User: Which surface of the target does this antibody Fv cover? The target is a bacterial rhodanese-related sulfurtransferase, or possibly one domain of it.

Target sequence: MQLIEWMQEWVAKNCNGDWEHNQNFTITTIDNPGWSITVNLVDTDLEEKLFTTIDYDKSETDWYYCRVKNGRFEADGGVRNLVDMIHVFIKWAES

Starting Fv: VH: QVQLQQWGAGLLKPSETLSLTCGVYGESFHRKIWSWVRQPPGKRLEWIGEISLSGRVDYHPSLKSRVTISLDMSKNQFSLNLTSVTAADTAVYFCARLVHYRIGDNAPWGQGTLVTVSS VL: DIQMTQSPSFVSASVGDRVTITCRASQGINNDVAWYQQKPGKAPKLVIYAASNLQSGVPSRFSGSGSGTEFTLTISSLQPEDFATYYCQHDLGNPSFGQGTKLEIK

In silico complex, binder last:
Amino acid sequence: MQLIEWMQEWVAKNCNGDWEHNQNFTITTIDNPGWSITVNLVDTDLEEKLFTTIDYDKSETDWYYCRVKNGRFEADGGVRNLVDMIHVFIKWAES
Amino acid sequence: QVQLQQWGAGLLKPSETLSLTCGVYGESFHRKIWSWVRQPPGKRLEWIGEISLSGRVDYHPSLKSRVTISLDMSKNQFSLNLTSVTAADTAVYFCARLVHYRIGDNAPWGQGTLVTVSS
Amino acid sequence: DIQMTQSPSFVSASVGDRVTITCRASQGINNDVAWYQQKPGKAPKLVIYAASNLQSGVPSRFSGSGSGTEFTLTISSLQPEDFATYYCQHDLGNPSFGQGTKLEIK
Repeated sequence: MQLIEWMQEWVAKNCNGDWEHNQNFTITTIDNPGWSITVNLVDTDLEEKLFTTIDYDKSETDWYYCRVKNGRFEADGGVRNLVDMIHVFIKWAES
Repeated sequence: QVQLQQWGAGLLKPSETLSLTCGVYGESFHRKIWSWVRQPPGKRLEWIGEISLSGRVDYHPSLKSRVTISLDMSKNQFSLNLTSVTAADTAVYFCARLVHYRIGDNAPWGQGTLVTVSS
Repeated sequence: DIQMTQSPSFVSASVGDRVTITCRASQGINNDVAWYQQKPGKAPKLVIYAASNLQSGVPSRFSGSGSGTEFTLTISSLQPEDFATYYCQHDLGNPSFGQGTKLEIK
């Protein structure tokens, strides 16, 4: 539950009367199968923070791709890679 | 090895819709970002846009009102539609996986399709 | 948008010559630069990625260097098969390409 609590606190920190009124932190399944994470970074403490793209591709069932583009953190990954992608976001946000 | 093969009509009249399809052959389609690039005669390569596995698209700002890129996961294909073509859209069109930071082993390109817009 | 400006636009050189092509980004892009070779009627072929890494199967006479805003491609001893047009590309944000450098061999 540490990951969930971290995400909850990060979302809470970025609520400023404007940011929270969109779909700004989305976790969903994708037709691959797998998971997708999208985080709107505009008007957050991460907006200008550089991110090094990650392309991890070990197998059909163990992969994820993470980037920052157009004011969004975007991650896609395999069905067992949701936690990996969340760790990538957290590690980046705290670096 | 990943290979790209593209097809679609190469001769259009003004105002028609350009429609091209790219088939991805190999085992990496489901885990990558796929792009369309064009090259007008004698001019530089111009990135059109890209699509991710989740269906996220990004388009060149000058084209985004006319362009649609889409996936067909069941066929391992992605496509380009460009509406309301003019002579300025005459170019060779390529599907590709462009090089991203630190990925260097495989950046496949399709064979190219000459699209000519005439009256 | 980050713009890539190449120089020179044309090079005329002899077999065995050393050729250097420069690409300048309108803002810093770290080492997020690739170099492509394109022959007439063909799709571009990757030569260098991440500013300085030689793509597999590319002869060692090709090398790349640079970071930030200035990048170079060098061919140390020009061969007949090297005449082509060369493009730099960045992938920070929306990708874009330089205008190209046409290399002609006598």

Reply: It covers a face of beta strands and neighbouring loops, where acidic Asp55, Asp57 and Asp76 lie alongside aromatic Trp63 and Tyr65 and basic Arg67 and Lys69. All structures and binding outcomes here are computed predictions, not measurements.

Binder residues carry the label VH or VL, and unlabelled residues belong to the target. Numbering is sequential along each chain. Each candidate is made from, and compared with, the best design so far, called the baseline.

User: If we make VH Ser54Arg + VL Asn94Asp, do we lose predicted affinity?

Reply: VH Ser54, in CDR-H2, rests against Ile30 and hydrogen-bonds to Asp76, while VL Asn94, in CDR-L3, grazes Lys69 and Asn70. Yes, predicted affinity falls sharply. The Fv cannot be placed reliably, so its new contacts are unknown. Arginine may be too large for the serine's space, though either substitution could be responsible.

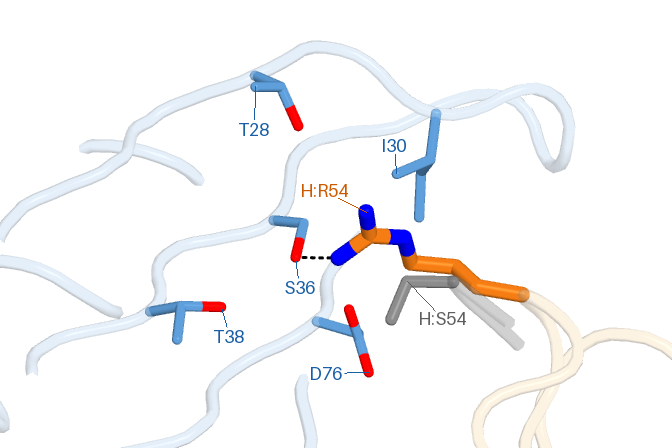
VH Ser54Arg near target Ile30, Ser36 and Asp76, with the old side chain gray, the new one orange and target residues blue. Here and below, any dashes link polar atoms that lie close in one sampled model; the description keeps to bonds found in a majority of the models.

User: Characterise the effect of VH Arg31Asn + VH Tyr101Lys on binding.

Reply: VH Arg31, in CDR-H1, forms salt bridges with Asp57 and Glu60 and leans on Trp63. VH Tyr101, in CDR-H3, lies against Thr52. The effect is neutral: predicted binding is essentially unaltered, and the baseline stays. VH Asn31 hydrogen-bonds to Asp55 and Asp57 and still meets Trp63, while VH Lys101 contacts Thr53. VH His30 also engages Asp57, Glu60 and Trp63, perhaps helping to offset the lost salt bridges.

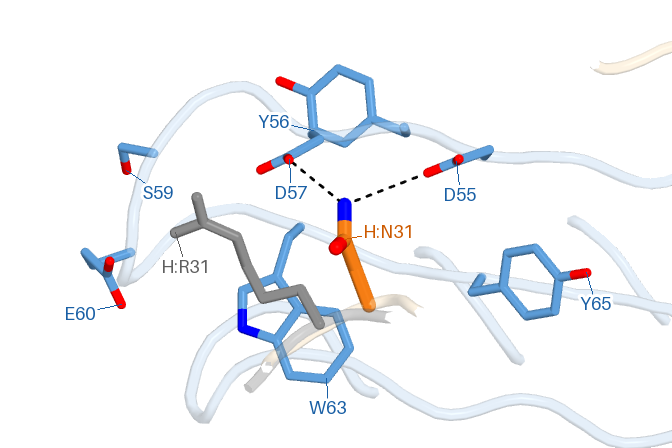
VH Arg31Asn with target Asp55, Asp57, Glu60 and Trp63.

User: Is the Fv expected to be a worse binder after VH Leu53Pro + VH Gly55Arg?

Reply: In CDR-H2, VH Leu53 only brushes Asn32, and VH Gly55 has no lasting contact. No, it is predicted to bind far better, and this candidate becomes the baseline. VH Pro53 sits against Trp63 and Asp76, and its backbone hydrogen-bonds to Asn32. VH Arg55 forms a salt bridge with Asp31. Nearby, the VH Ser54 backbone bonds to Asp76 and VH Arg56 pairs with Glu74. Proline may steady the loop while arginine reaches a previously unused acid, but their contributions cannot be separated.

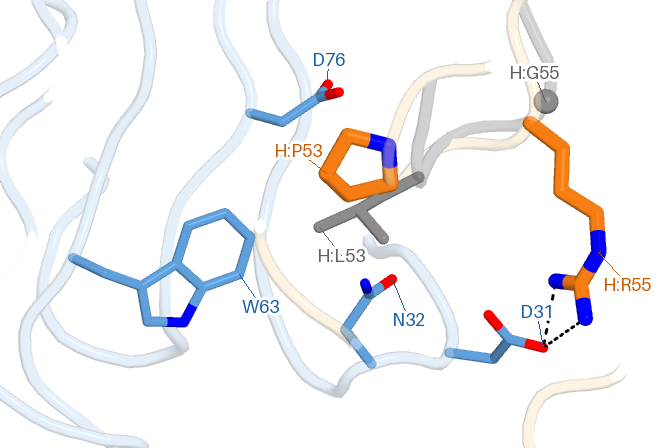
VH Leu53Pro + VH Gly55Arg with target Asp31, Asn32, Trp63 and Asp76.

User: Would VH Arg56Ile + VL Asn30Leu + VL Gly93Asn be predicted to bind better or worse than the baseline?

Reply: VH Arg56 bonds to Thr38 and pairs with Glu74, close to the like-charged Arg72. VL Asn30, in CDR-L1, skims Leu50, and VL Gly93, in CDR-L3, skims Lys69. Predicted binding is worse. VH Ile56 keeps only packing against Glu74, VL Leu30 meets Leu50, and VL Asn93 hydrogen-bonds to Asn70. The cost could lie in the lost polar contacts or in replacing a flexible glycine.

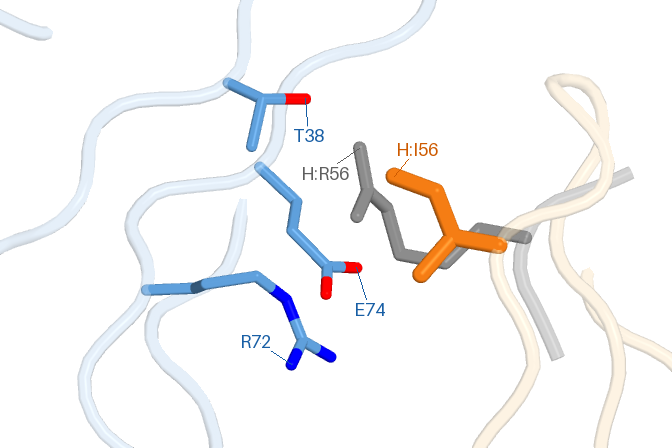
VH Arg56Ile beside target Thr38, Arg72 and Glu74.

User: Does VH His100Arg + VL Gly93Ser disrupt association with the target?

Reply: VH His100, in CDR-H3, lightly touches Asp55 and Tyr65, and VL Gly93 just reaches Lys69. Yes, modelled association is weakened. VH Arg100 ends up near Arg67, VL Ser93 adds no firm contact, and VH Arg56 loses its salt bridge to Glu74. Repulsion from Arg67 is a plausible cause, although losing the glycine may also matter.

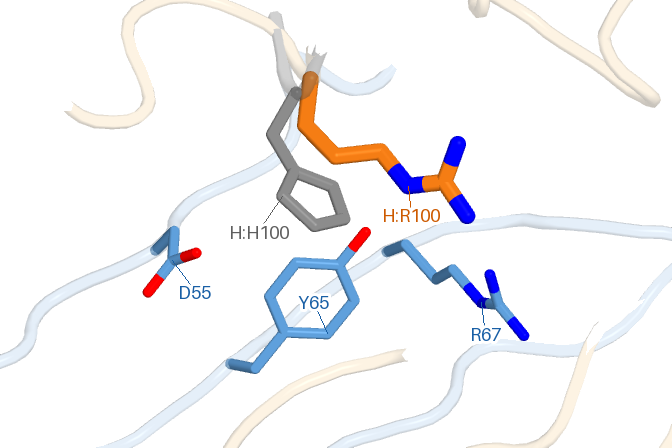
VH His100Arg with target Asp55, Tyr65 and Arg67.

User: True or false: VH Ile33Val + VH Arg56Ile changes computed binding very little.

Reply: VH Ile33, in CDR-H1, rests on Tyr65, and VH Arg56 engages Thr38 and Glu74. True; predicted binding is about the same, so the baseline stands. VH Val33 still reaches Tyr65, VH Ile56 lies against Glu74, and VL Leu92 picks up Leu50. The arginine is replaceable in this setting, which suggests that the VL substitutions contributed to the earlier loss with VH Ile56.

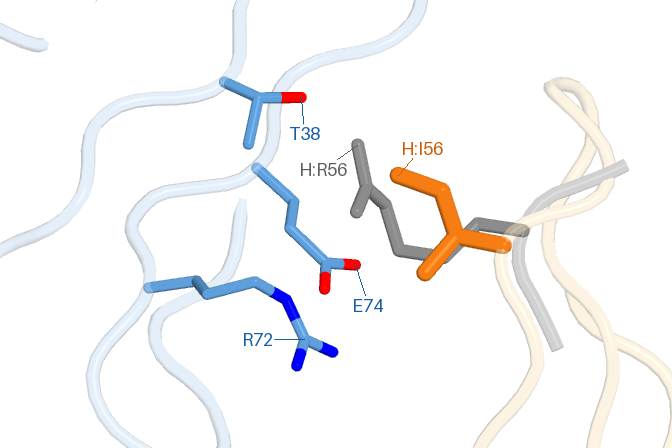
VH Arg56Ile and target Thr38, Arg72 and Glu74.

User: Do we lose modelled affinity with VH Ile33Val + VH Tyr101Ser + VH Arg102Thr?

Reply: VH Ile33 contacts Tyr65 and VH Tyr101 contacts Thr52, while VH Arg102 has no stable partner. No, we gain predicted affinity, and all three substitutions enter the baseline. VH Val33 keeps Tyr65, and VH Ser101 nearly lets go of Thr52. VH Thr102 settles against Thr52 and Thr53 and hydrogen-bonds to the Thr53 backbone. Smaller side chains may let CDR-H3 fit this stretch more closely.

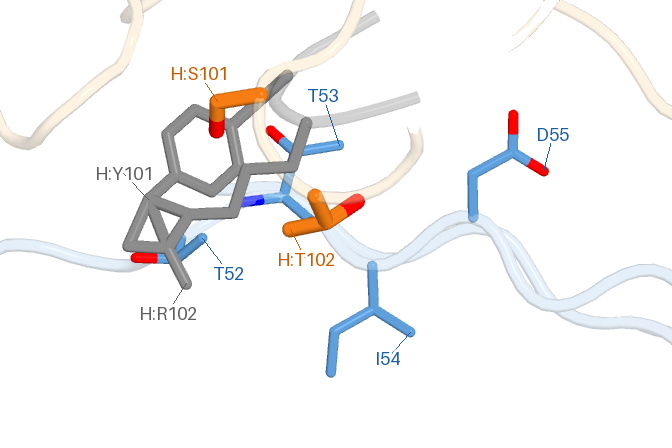
VH Tyr101Ser + VH Arg102Thr along target Thr52, Thr53, Ile54 and Asp55.

User: How would you characterise the effect of VH Pro53Asn + VL Asn30Met?

Reply: VH Pro53 engages Asn32, Trp63 and Asp76, and VL Asn30 now touches Leu50 and bonds to Thr52. The effect is unfavourable: predicted binding suffers. VH Asn53 retains only Trp63, and VL Met30 only Leu50. VH Ser52 and the VH Ser54 backbone lose their bonds to Asp76, suggesting that CDR-H2 is less well seated.

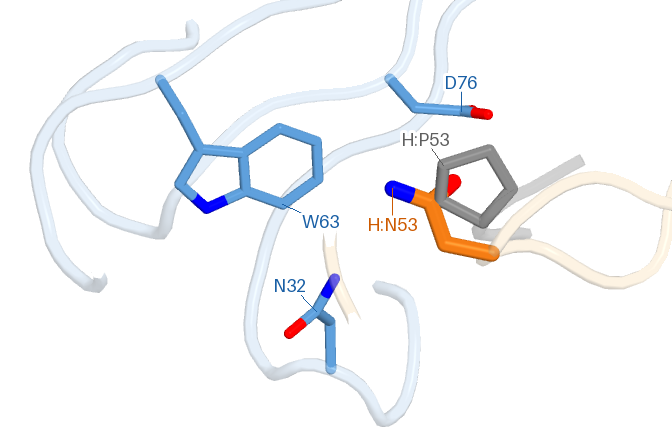
VH Pro53Asn with target Asn32, Trp63 and Asp76.

User: Is VH Thr102Gly + VL Asn30Tyr predicted to be a worse binder than the baseline?

Reply: VH Thr102 holds Thr52 and Thr53, while VL Asn30 meets Leu50 and Thr52. Yes, it is expected to bind worse. VH Gly102 makes no persistent contact, and VL Tyr30 hardly reaches Leu50. Both withdraw from the same target loop, which probably explains the decline.

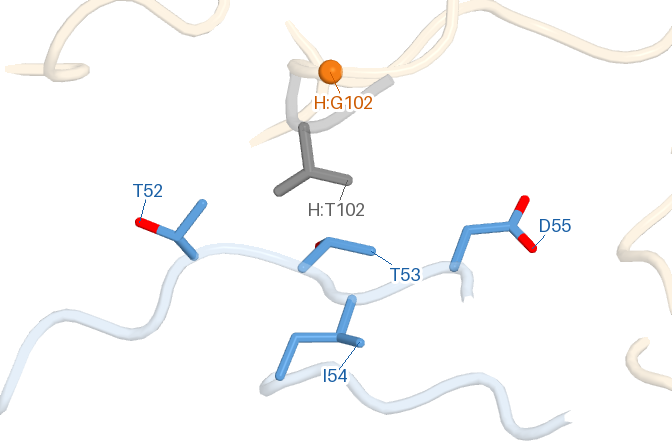
VH Thr102Gly beside target Thr52, Thr53, Ile54 and Asp55.

User: Would the VH Ser28Asp + VL Gly93Lys candidate be expected to bind better or worse?

Reply: VH Ser28, in CDR-H1, hydrogen-bonds to Asp57, and VL Gly93 grazes Val68 and Lys69. Computed binding is worse than the baseline's. VH Asp28 puts a negative charge beside Asp57, VL Lys93 only brushes Lys69, and the salt bridges from VH Arg56 to Glu74 and VH Asp58 to Lys69 disappear. Poorer charge matching is a likely contributor.

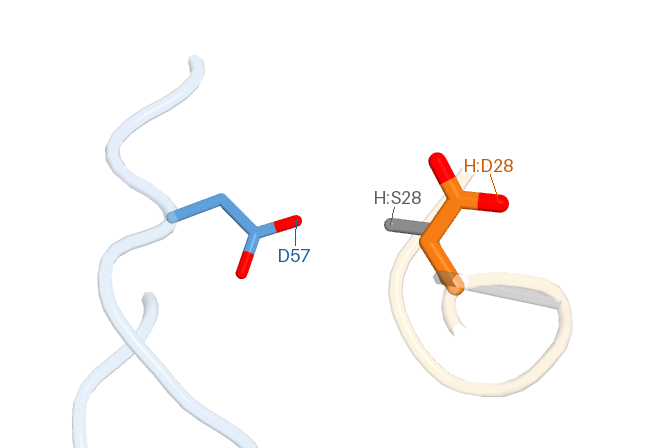
VH Ser28Asp next to target Asp57.

User: Does VH Pro53Gln + VL Asn30Thr disrupt association?

Reply: VH Pro53 bonds to Asn32 and lies against Trp63 and Asp76, while VL Asn30 contacts Leu50 and Thr52. No, predicted association is about the same, and the baseline is retained. VH Gln53 preserves the proline's contacts and adds Tyr65, while VL Thr30 keeps Leu50. Since VH Asn53 lacks the Asn32 bond and the Asp76 packing, these may matter more than the proline ring itself.

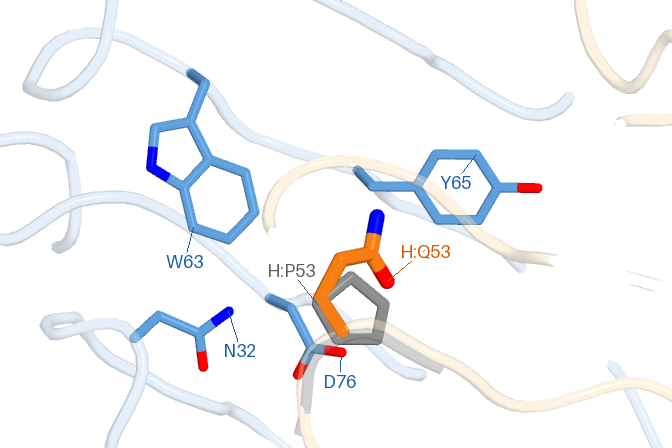
VH Pro53Gln among target Asn32, Trp63, Tyr65 and Asp76.

User: True or false: VH Lys32Phe + VH Asp58Ser makes little difference to modelled binding.

Reply: VH Lys32, in CDR-H1, forms salt bridges with Asp55 and Asp57. VH Asp58, in CDR-H2, pairs with Arg67 and Lys69 and bonds to Asn70. False; predicted binding deteriorates. VH Phe32 merely rests on Asp57, and VH Ser58 scarcely reaches Lys69 and Asn70. Removing complementary charges from both patches probably costs more than a new bridge from VH Arg97 to Asp55 returns.

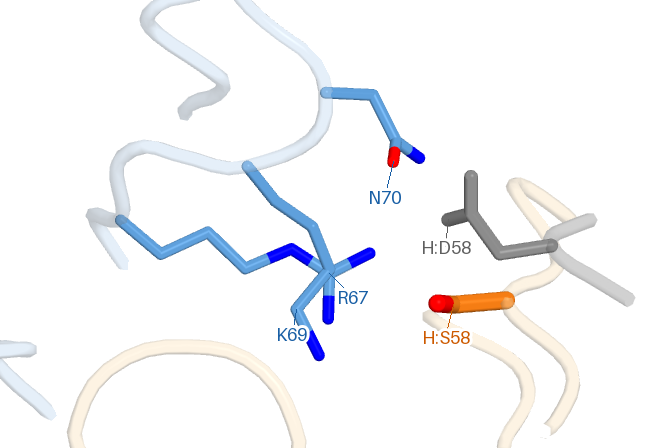
VH Asp58Ser with target Arg67, Lys69 and Asn70.

User: If we make VH Val33Trp + VH Arg56Lys, does computed affinity drop?

Reply: VH Val33 sits on Tyr65, while VH Arg56 bonds to Ser36 and Thr38 and pairs with Glu74 and Asp76. Yes, predicted affinity drops steeply. VH Trp33 contacts Tyr65 and Arg67, and VH Lys56 gives up the Thr38 bond and the Glu74 bridge. Elsewhere, VH Pro53 loses its bond to Asn32, VH Ile103 leaves Asp55 and VL Asn30 leaves Leu50. Such scattered losses suggest that the bulky tryptophan shifts the interface, though it is not tested alone.

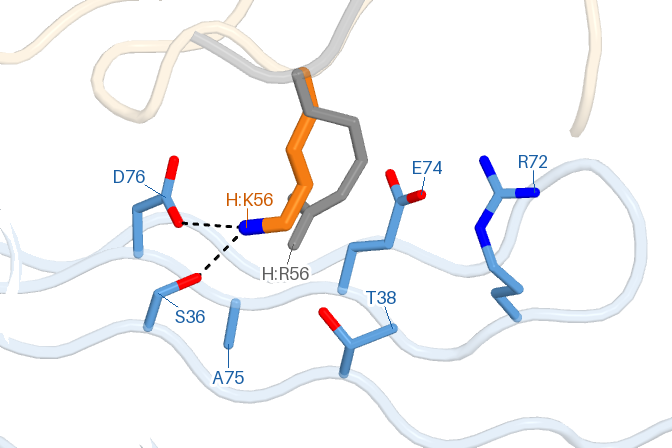
VH Arg56Lys with target Ser36, Thr38, Glu74 and Asp76.

User: Characterise what VH Ser52Gly + VL Asn94Leu does to binding.

Reply: VH Ser52, in CDR-H2, hydrogen-bonds to Asp76, as VL Asn94 does to Lys69. The modelled effect is unfavourable. Neither replacement holds a steady contact, and VH Asp58 loses its bridge to Arg67. The VH Ser52 bond also vanishes in some neutral candidates, so the cause may instead be added loop flexibility or weaker contact with the basic patch.

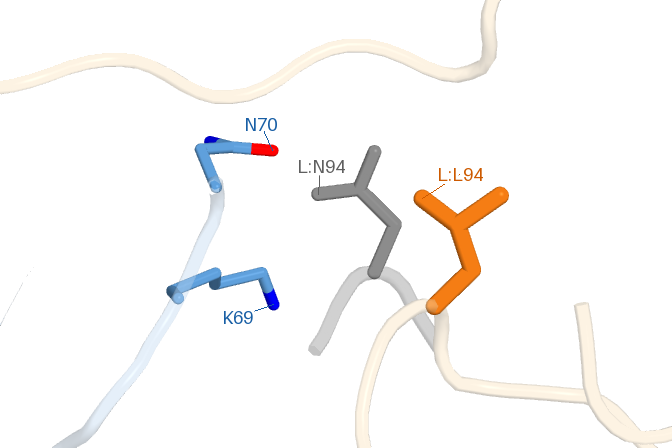
VL Asn94Leu near target Lys69 and Asn70.

User: Is VH Arg31Ile + VH Ser54Arg expected to leave us with a worse binder?

Reply: VH Arg31 pairs with Asp57 and lies along Ser59, Glu60 and Trp63, while VH Ser54 fits against Ile30 and bonds to Asp76. Yes, predicted binding is far worse, and no trustworthy arrangement of the complex emerges. Both candidates containing VH Arg54 behave this way with different accompanying substitutions. That points to crowding at this position, despite the attractive charge of Asp76.

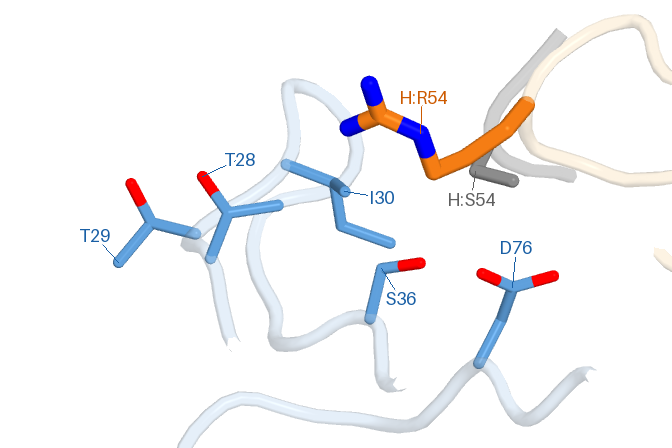
VH Ser54Arg beside target Ile30, Ser36 and Asp76.

User: Would VH His100Thr + VL Asn30Leu be predicted to bind better or worse than the baseline?

Reply: VH His100 now packs against and bonds to Tyr65, and VL Asn30 contacts Leu50 and Thr52. The candidate is predicted to bind better, and becomes the baseline. VH Thr100 touches Thr53 and Tyr65, and VL Leu30 gives Leu50 a hydrophobic partner. VH Thr102 gains a bond to the Asp55 backbone, and VL Asp32 bonds to Thr52. The benefit may come from these neighbours settling in, and cannot be assigned to either substitution alone.

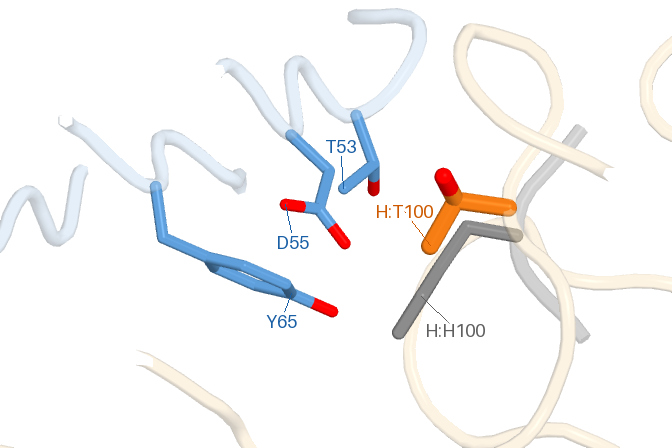
VH His100Thr with target Thr53, Asp55 and Tyr65.

User: Is association disrupted by VH Arg31Tyr + VH Thr102Asp?

Reply: VH Arg31 pairs with Asp57 and Glu60, while VH Thr102 touches Ile54 and bonds to the backbone of Thr53 and Asp55. Yes, computed association weakens. VH Tyr31 keeps much of the packing without the salt bridges, and VH Asp102 disengages. An earlier candidate tolerates losing VH Arg31, so the likelier cause is the aspartate, which lacks threonine's hydroxyl and methyl groups.

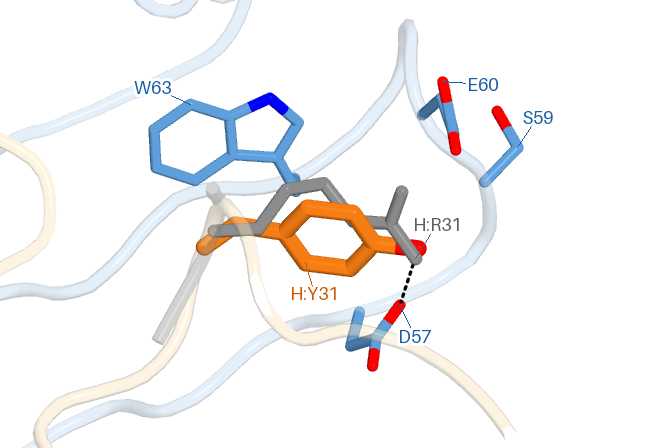
VH Arg31Tyr with target Asp57, Ser59, Glu60 and Trp63.

User: True or false: modelled binding changes very little with VH Ser28Thr + VH Arg56Tyr.

Reply: VH Ser28 has no consistent contact in this baseline, whereas VH Arg56 engages Ser36, Thr38, Glu74 and Asp76. False; binding is predicted to deteriorate. VH Thr28 only grazes Asp57, and VH Tyr56 only skims Arg67 and Glu74. Tyrosine supplies neither arginine's polar network nor isoleucine's packing on Glu74, which may explain the loss.

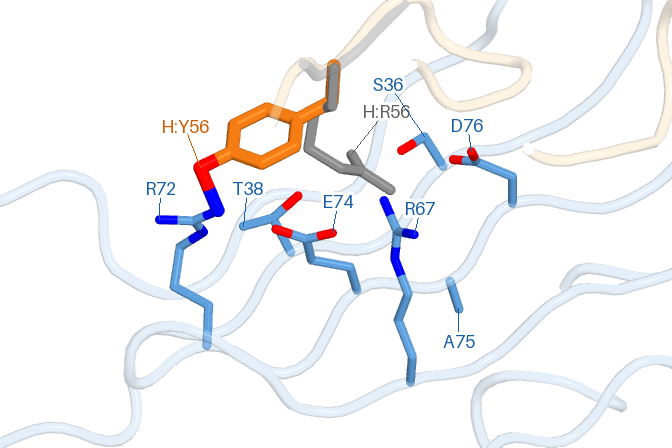
VH Arg56Tyr among target Ser36, Thr38, Arg67, Glu74 and Asp76.

User: Which design is best overall?

Reply: It carries VH Ile33Val + VH Leu53Pro + VH Gly55Arg + VH His100Thr + VH Tyr101Ser + VH Arg102Thr + VL Asn30Leu. It is predicted to bind far better than the starting Fv, with a confidently modelled interface.

Final sequence: VH: QVQLQQWGAGLLKPSETLSLTCGVYGESFHRKVWSWVRQPPGKRLEWIGEISPSRRVDYHPSLKSRVTISLDMSKNQFSLNLTSVTAADTAVYFCARLVTSTIGDNAPWGQGTLVTVSS VL: DIQMTQSPSFVSASVGDRVTITCRASQGILNDVAWYQQKPGKAPKLVIYAASNLQSGVPSRFSGSGSGTEFTLTISSLQPEDFATYYCQHDLGNPSFGQGTKLEIK

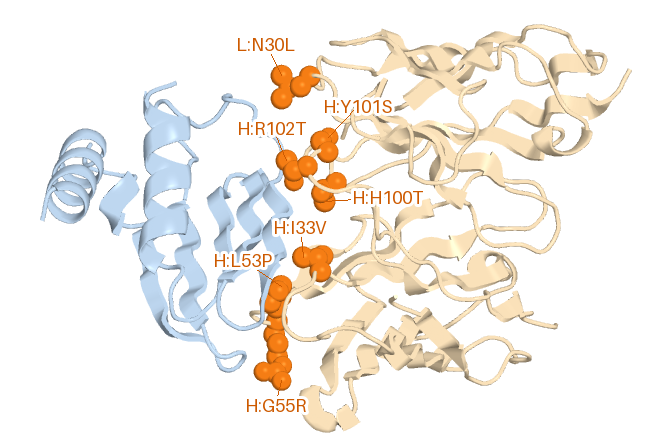
The whole final complex, with the target pale blue, the binder pale orange and side chains that differ from the start as orange spheres.

User: What does this target want from a binder?

Reply: The predictions favour a closely seated CDR-H2. That means a small serine at VH 54 against Ile30 and Asp76, proline or glutamine at VH 53 keeping the backbone bond to Asn32, and arginine at VH 55 facing Asp31. Arginine at VH 56 makes the richest contacts of the residues tried there, although isoleucine can be tolerated.

They also favour matched charges, with VH Arg31 and VH Lys32 at the acidic patch around Asp57, and VH Glu50 and VH Asp58 opposite Arg67 and Lys69. Asparagine can stand in at VH 31. Compact side chains suit the surface around Thr53 and Tyr65, namely valine at VH 33 and threonine at VH 100 and VH 102. At the edge, VL Leu30 covers Leu50 and VL Asn94 bonds to Lys69.

The predictions argue most strongly against arginine at VH 54 and, less certainly, tryptophan at VH 33. They also disfavour an acid beside Asp57, a base beside Arg67, glycine or aspartate at VH 102, and replacing VL Gly93. Every candidate combines substitutions, so each preference for a single position remains an inference.